Nanobody variants against ribosomal protein bS20

The target is bS20, a protein of the small ribosomal subunit, from a bacterium of the FCB group.

Target sequence: MAYPLSTKKRIRQAEKSNRRNRHYKSLVRTEIKKFMATESRESGQEKLKKIYSLVDKVAQKGILHKNRAADIKSRLSRHLNTLN

Starting nanobody: QVQLVESGGGSVQAGGSLRLSCAASGYTSSLHIMGWFRQAPGKEREGVAALSIILETTYYADSVKGRFTVSLDNAKNTVYLQMNSLKPEDTALYYCAASRRPKIPPDRPNEYDYWGQGTQVTVSA

Backbone model:
Amino acid sequence: MAYPLSTKKRIRQAEKSNRRNRHYKSLVRTEIKKFMATESRESGQEKLKKIYSLVDKVAQKGILHKNRAADIKSRLSRHLNTLN
Amino acid sequence: QVQLVESGGGSVQAGGSLRLSCAASGYTSSLHIMGWFRQAPGKEREGVAALSIILETTYYADSVKGRFTVSLDNAKNTVYLQMNSLKPEDTALYYCAASRRPKIPPDRPNEYDYWGQGTQVTVSA
């Protein structure tokens, strides 16, 4: 069954949005992994600043819920406080 | 201090399904990993599934892959274990566990800081 033209456009836009969302979520995960591998507080502070900026940006785009973004930042900040 | 409370255990026929829940309370923002273990009579406790709270990556024991799914409701601080296609071999006392460390071998009990009391799952032939 062939889709109407407007339906085909909506499908293409949904697929593009899904790829963008996966891309940004993957970036967030990658930066978190780099931070978790850090053993010094100084290097961790630098990486955490980058993560705060990225997570806030991704939340503003509607890709992460603001509450999820706040939870991520809180847990990572607590982890930083465990480093020497 | 963190407390873990399991629920959802019970008896079911082989091929059936159960969903276990583990509600975390207290200082839950300190947690990074939540997992499920099980222990059958006369056997050692074994890792079943685990989930990274921040990364949402998962671990599954080979014996449960494709049948069990671990998931998180972060708003409720609750981890779930959906158990499908249950077999008599899945009969065990199931424990929820949590770790404050973000990088642990997820199947190692000694890596977990907090434990629930366990919920019994019994699967009859």
């Amino acid at each position: 069954m062939a889709y109407p033209l407007s339906t085909k456009k909506r499908i293409r836009q949904a697929e593009k949005s899904n790829r963008r969302n996966r891309h940004y979520k993957s970036l967030v995960r990658t930066e978190i992994k780099k931070f978790m591998a850090t053993e010094s507080r100084e290097s961790g502070q630098e990486k955490l600043k980058k993560i705060y900026s990225l997570v806030d940006k991704v939340a503003q785009k509607g890709i992460l819920h603001k509450n999820r973004a706040a939870d991520i930042k809180s847990r990572l900040s607590r982890h930083l406080n465990t480093l020497n | 201090q963190v407390q873990l409370v399991e629920s959802g255990g019970g008896s079911v026929q082989a091929g059936g399904s159960l969903r276990l829940s583990c509600a975390a309370s207290g200082y839950t923002s300190s947690l990074h990993i939540m997992g499920w273990f099980r222990q059958a009579p006369g056997k050692e406790r074994e890792g079943v599934a685990a989930l990274s709270i921040i990364l949402e990556t998962t671990y599954y024991a080979d014996s449960v892959k494709g049948r069990f799914t671990v998931s998180l409701d972060n708003a409720k601080n609750t981890v779930y274990l959906q158990m499908n296609s249950l077999k008599p071999e899945d009969t065990a006392l199931y424990y929820c566990a949590a770790s404050r460390r973000p990088k642990i071998p997820p199947d190692r009990p000694n890596e977990y800081d907090y434990w629930g009391q366990g919920t019994q799952v019994t699967v009859s032939a």

The site is helical. It combines the target's nonpolar Ile32, Met36, Ile72 and Leu76 with its charged or polar Arg29, Lys33, Arg68, Asp71, Ser74, Arg75, Arg78 and His79. The nanobody initially meets it through all three CDR loops and framework residue Asn74. Numbering is sequential along each chain and follows no antibody scheme. All structures and outcomes here are computed, not measured. Each variant is made from the best design so far, the incumbent, and compared with it.

1. Ser29Leu/Pro102His is predicted to benefit the interaction. In CDR1, serine only grazes the target, whereas the larger leucine packs against target Ser74 and Arg75. In CDR3, histidine keeps proline's contact with target Met36 but loses His79. The binder's Asn74 also adds a hydrogen bond to target Arg68 and packs on Asp71. Leucine's reach plausibly helps, but the two changes are not separated. Both are carried forward.

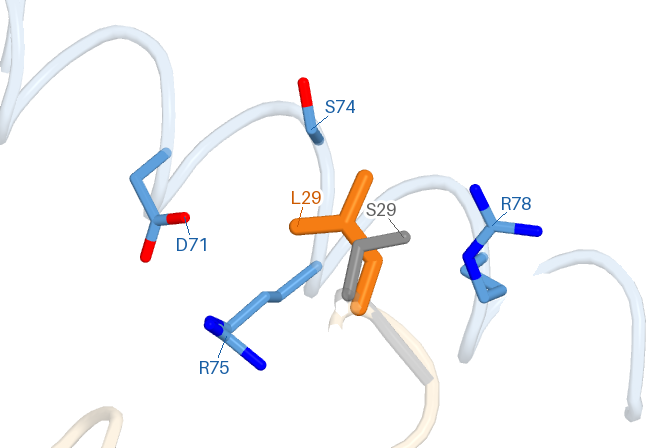
Ser29Leu, old side chain in gray and new in orange, with target Asp71, Ser74, Arg75 and Arg78 in blue. The close-ups each come from a single predicted structure, whose polar contacts are dashed; the text follows the consensus of the predictions, so the two can differ.

2. Tyr27Thr/Leu31Phe is computed to leave binding level with the incumbent. Shortening CDR1 residue 27 removes its hydrogen bond and packing with target Arg78. Phe31 keeps the hydrogen bond to target Arg75, which needs only the backbone. The binder's His32 gains packing on target Met36 and His79, perhaps offsetting the loss. Neither change is kept.

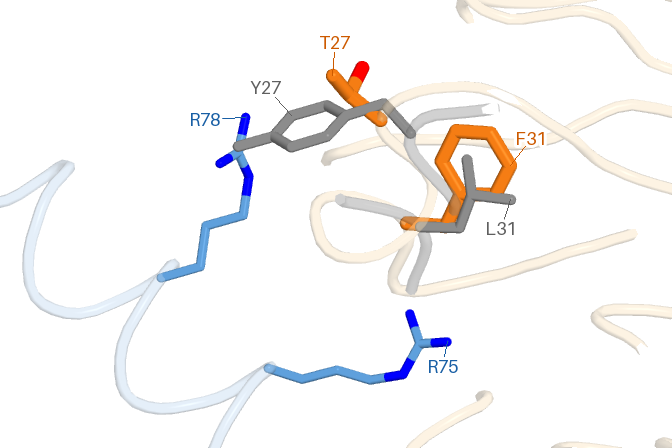
Leu31Phe and Tyr27Thr with target Arg75 and Arg78.

3. Ile54Met is a better predicted binder than the incumbent. This CDR2 residue keeps its packing on target Ile32, Arg75 and Leu76 and its backbone hydrogen bond to Arg68, while trading Ile72 for Met36. Methionine's longer, flexible chain probably fits this largely nonpolar patch better than branched isoleucine. The change is adopted.

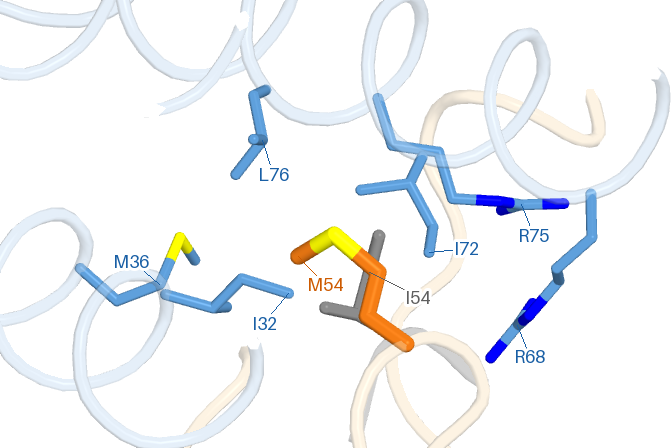
Ile54Met with target Ile32, Met36, Arg68, Ile72, Arg75 and Leu76.

4. Ser30Val leaves the modelled interaction essentially unaffected. Both residues pack against target Arg78 from CDR1, so the more hydrophobic valine finds no new partner. Elsewhere, the binder's Glu56 stops packing on target Arg68. The incumbent stays.

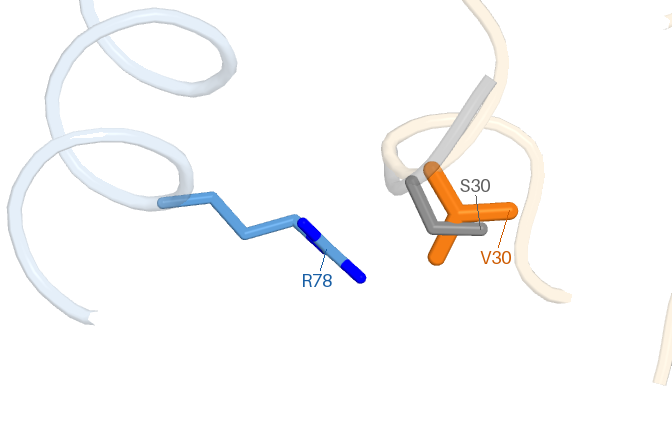
Ser30Val beside target Arg78.

5. Ser30Thr/His32Tyr computes as positive for binding. Threonine maintains the packing on target Arg78. In the same loop, histidine hardly reaches target Met36, but tyrosine packs on both Met36 and His79 and hydrogen-bonds to His79. A longer aromatic side chain with a polar tip seems suited to this mixed surface, though threonine may contribute too. The binder's Met54 loses contact with target Ile32. This pair joins the incumbent.

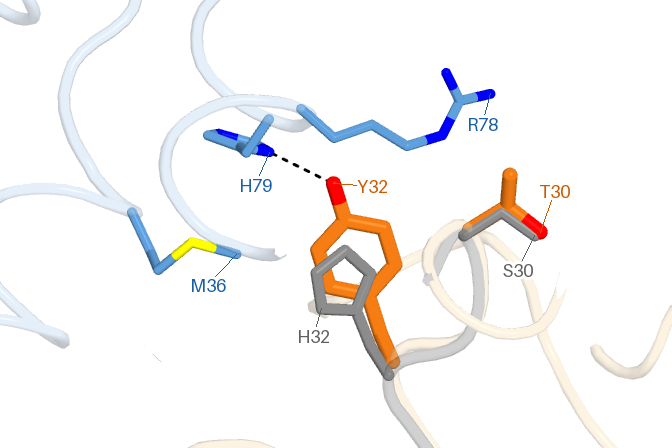
His32Tyr and Ser30Thr with target Met36, Arg78 and His79.

6. Thr30Tyr is predicted to bind far worse than the incumbent. Threonine rests against target Arg78, but with tyrosine the nanobody has no reliable placement. Since serine, valine and threonine all fit here, the ring may simply be too large. Thr30 stays.

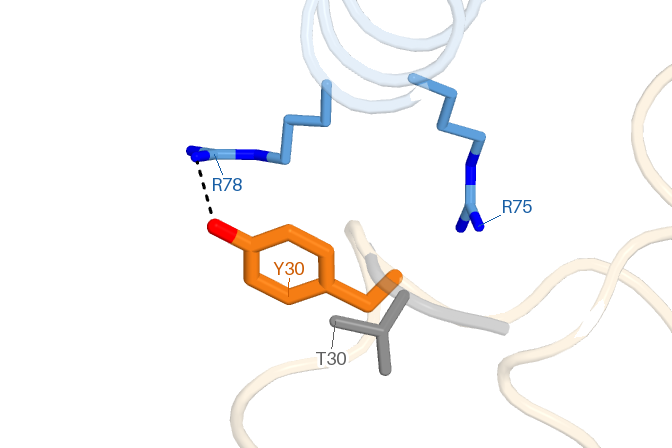
Thr30Tyr near target Arg75 and Arg78.

7. Thr57Ser makes no real difference to the predicted interaction. Neither side chain at this CDR2 position holds a steady contact with the target, so removing a methyl group has little to disturb. The change is not taken up.

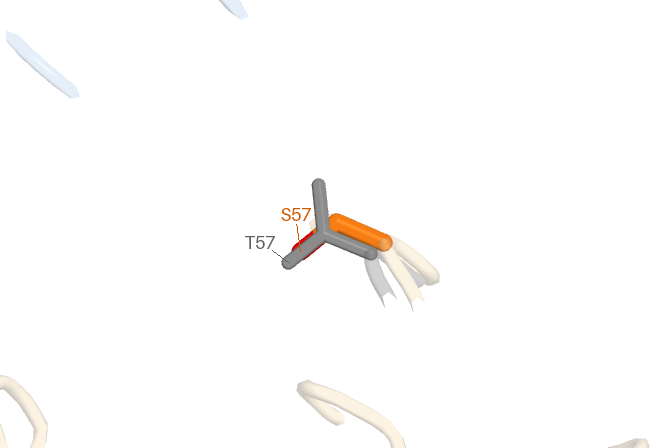
Thr57Ser, with no target residue close enough to draw.

8. Thr30Ser/Glu111Gln gives a strongly negative computed outcome for binding. In the incumbent, Thr30 packs on target Arg78, while Glu111 in CDR3 has no stable target contact. The variant has no dependable pose, so contacts cannot explain the drop. Removing a negative charge might matter against so basic a target, or might disturb the loop, but neither change is tested alone. Both are dropped.

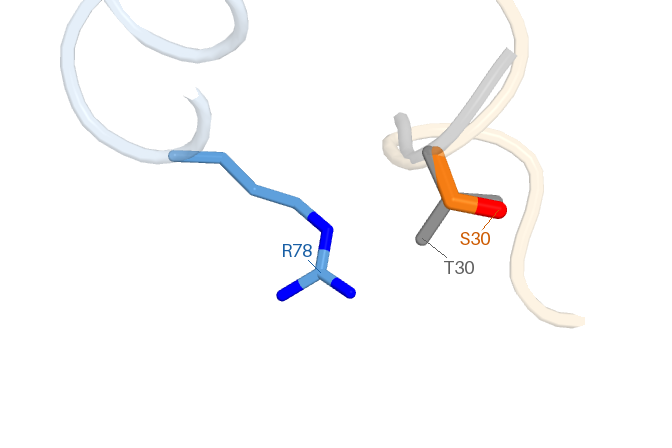
Thr30Ser beside target Arg78, with the variant laid onto the incumbent's pose.

9. Thr30Ser/Pro105Val is a worse predicted binder than the incumbent. Serine still packs on target Arg78, and CDR3 residue 105 makes no lasting target contact in either form. The binder's Met54 regains target Ile32, but its Asn74 loses hydrogen bonds to target Arg68 and Asp71. A small shift in how the nanobody sits could account for this. The incumbent is retained.

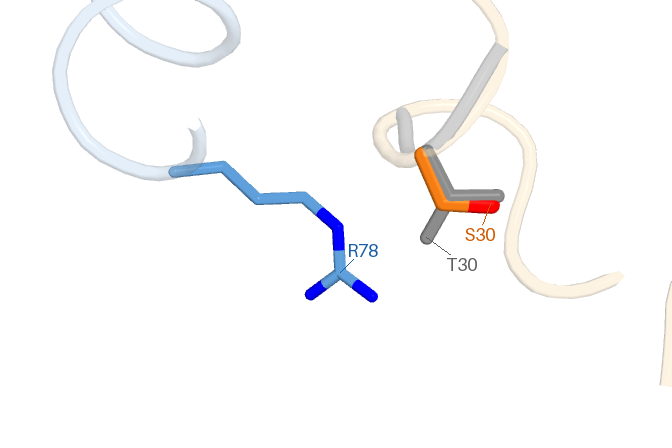
Thr30Ser next to target Arg78.

10. Met54Glu makes the modelled interaction suffer severely. Methionine packs on target Met36, Arg75 and Leu76, and glutamate leaves no credible pose. Despite the nearby arginines, the likely problem is burying a carboxylate where nonpolar isoleucine and methionine both fit. Met54 stays.

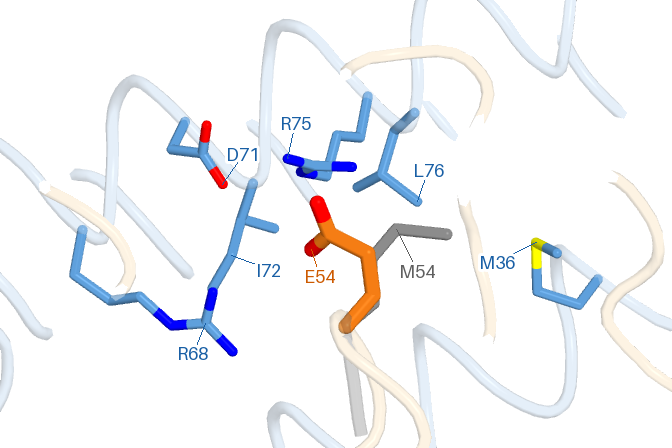
Met54Glu laid onto the incumbent's pose, with target Met36, Arg68, Asp71, Ile72, Arg75 and Leu76.

11. Tyr32Leu/Leu55Ile computes as strongly negative for binding. Leu32 only brushes target Met36 and loses both the packing and the hydrogen bond with His79. In CDR2, Ile55 keeps leucine's contacts with target Arg29, Ile32 and Lys33. Other contacts shift: the binder's Thr30 gives way to its Leu29 on target Arg78, and its His102 gains a hydrogen bond to the target's Met36 backbone. Losing tyrosine is the likelier cause, though it is not isolated here. Neither change is kept.

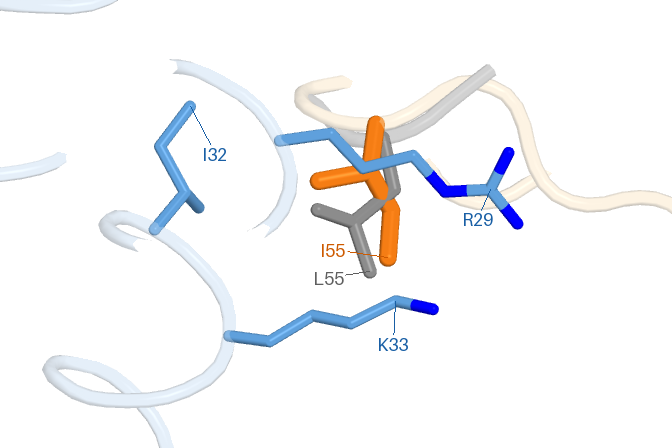
Leu55Ile with target Arg29, Ile32 and Lys33.

12. Pro105Val is predicted to bind about as well as the incumbent. Neither proline nor valine steadily touches the target. Because this change is neutral alone, the decline in variant 9 points to Thr30Ser, or to the combination. Threonine may seat CDR1 better than serine, although both contact target Arg78. Pro105 stays.

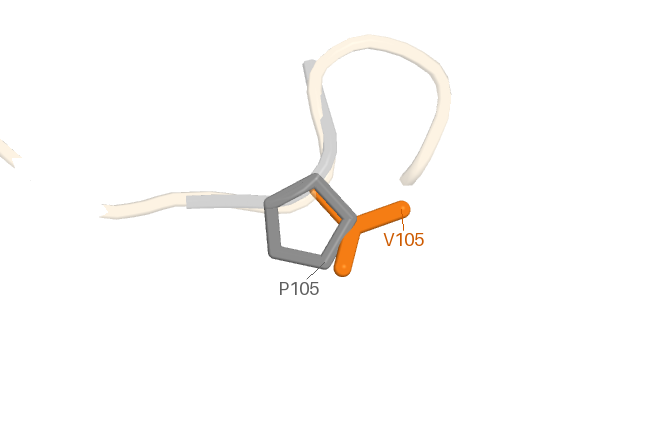
Pro105Val, with no target residue near enough to show.

13. Thr57Ser/Asp107Ser leaves the computed interaction about the same. Both positions, in CDR2 and CDR3 respectively, lack steady target contacts before and after. The binder's His102 adds a hydrogen bond to the backbone of target Met36, without evident benefit. Removing a negative charge is therefore not always costly. The incumbent is unchanged.

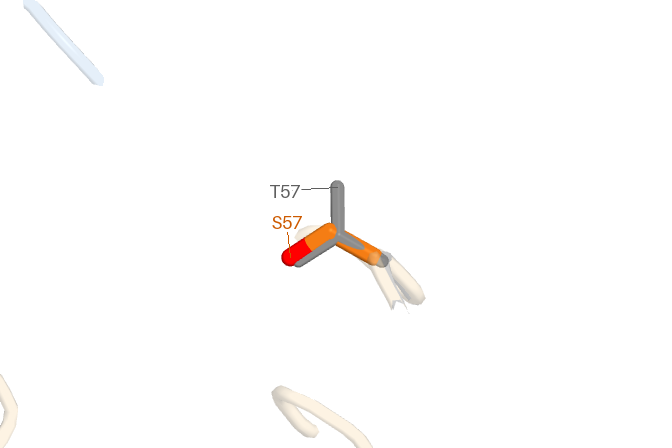
Thr57Ser, with no target residue in drawing range.

14. Tyr32Val has a strongly negative computed effect on binding. Valine loses all of tyrosine's contacts with target Met36 and His79, and the binder's Met54 regaining target Ile32 does not compensate. This single change isolates the importance of Tyr32. Together with the leucine variant, it suggests that hydrophobicity cannot replace tyrosine's reach and hydrogen bonding. Tyr32 stays.

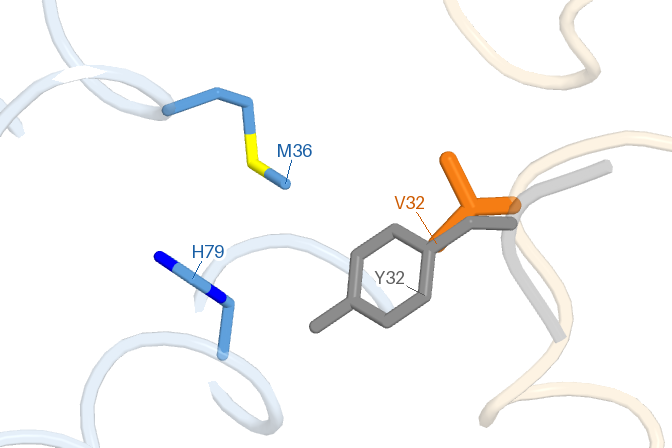
Tyr32Val with target Met36 and His79.

15. Leu29Tyr/Tyr32Asp is a far worse predicted binder than the incumbent. Tyr29 packs on target Arg78 in place of leucine's partners, Ser74 and Arg75. The short, charged Asp32 scarcely meets target Met36 and loses His79. The loss of Tyr32 could explain the result by itself, so the effect of Tyr29 remains uncertain. Both changes are discarded.

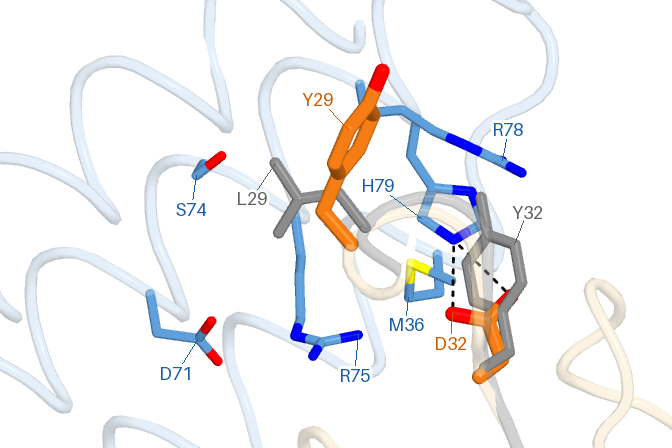
Leu29Tyr and Tyr32Asp with target Met36, Asp71, Ser74, Arg75, Arg78 and His79.

16. Leu29Trp/Met54Trp sharply weakens the predicted interaction. Leucine and methionine both pack against target Arg75 and its neighbors, and with two tryptophans no trustworthy pose emerges. Crowding by the large, rigid rings is plausible, but neither change can be singled out. The incumbent stands.

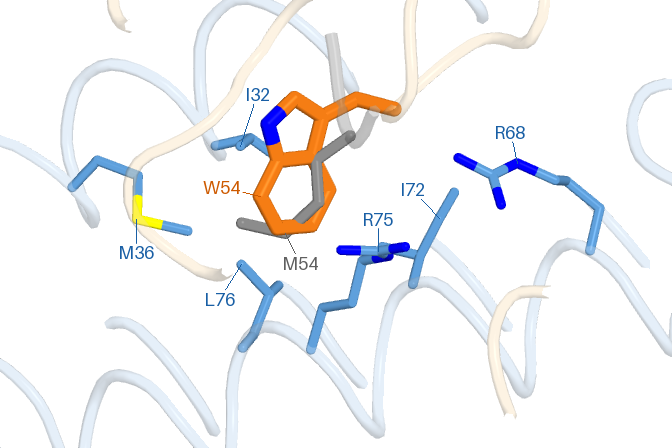
Met54Trp with target Ile32, Met36, Arg68, Ile72, Arg75 and Leu76.

The best design overall is variant 5, which carries Ser29Leu/Ser30Thr/His32Tyr/Ile54Met/Pro102His. It is predicted to bind far better than the starting nanobody, with moderate confidence in the modelled interface.

Final sequence: QVQLVESGGGSVQAGGSLRLSCAASGYTLTLYIMGWFRQAPGKEREGVAALSIMLETTYYADSVKGRFTVSLDNAKNTVYLQMNSLKPEDTALYYCAASRRHKIPPDRPNEYDYWGQGTQVTVSA

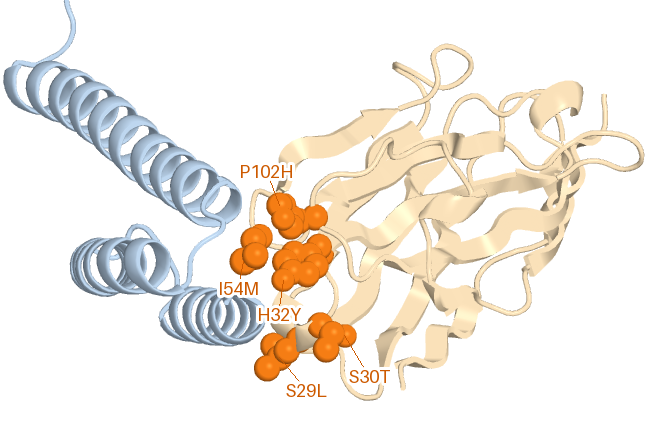
The final complex, target in pale blue and nanobody in pale orange, with side chains that differ from the start as orange spheres.

The predictions favor an interface carried mainly by CDR1 and CDR2. The clearest preferences are binder Tyr32, a long aromatic that covers target Met36 and hydrogen-bonds to His79, and binder Met54, a flexible nonpolar chain against target Met36, Arg75 and Leu76. Binder position 30 favors a small residue beside target Arg78, probably threonine. Leucine at binder position 29 supplies packing on target Ser74 and Arg75, though it arrives together with His102, which rests on target Met36.

Around these, the best model retains backbone hydrogen bonds from binder residues 28 and 31 to target Arg75, and from 53 and 54 to target Arg68. Binder Leu55 covers target Arg29, Ile32 and Lys33, Glu56 forms a salt bridge with target Arg68, and Asn74 hydrogen-bonds to target Arg68 and Asp71.

In the binder, the predictions argue against shorter, nonaromatic side chains at 32, a negative charge at 54 and a bulky ring at 30. Less certainly, they disfavor large aromatics at 29 and 54 and neutralizing Glu111. The changes tried at 57, 105 and 107, which make no steady target contact, offer no predicted gain.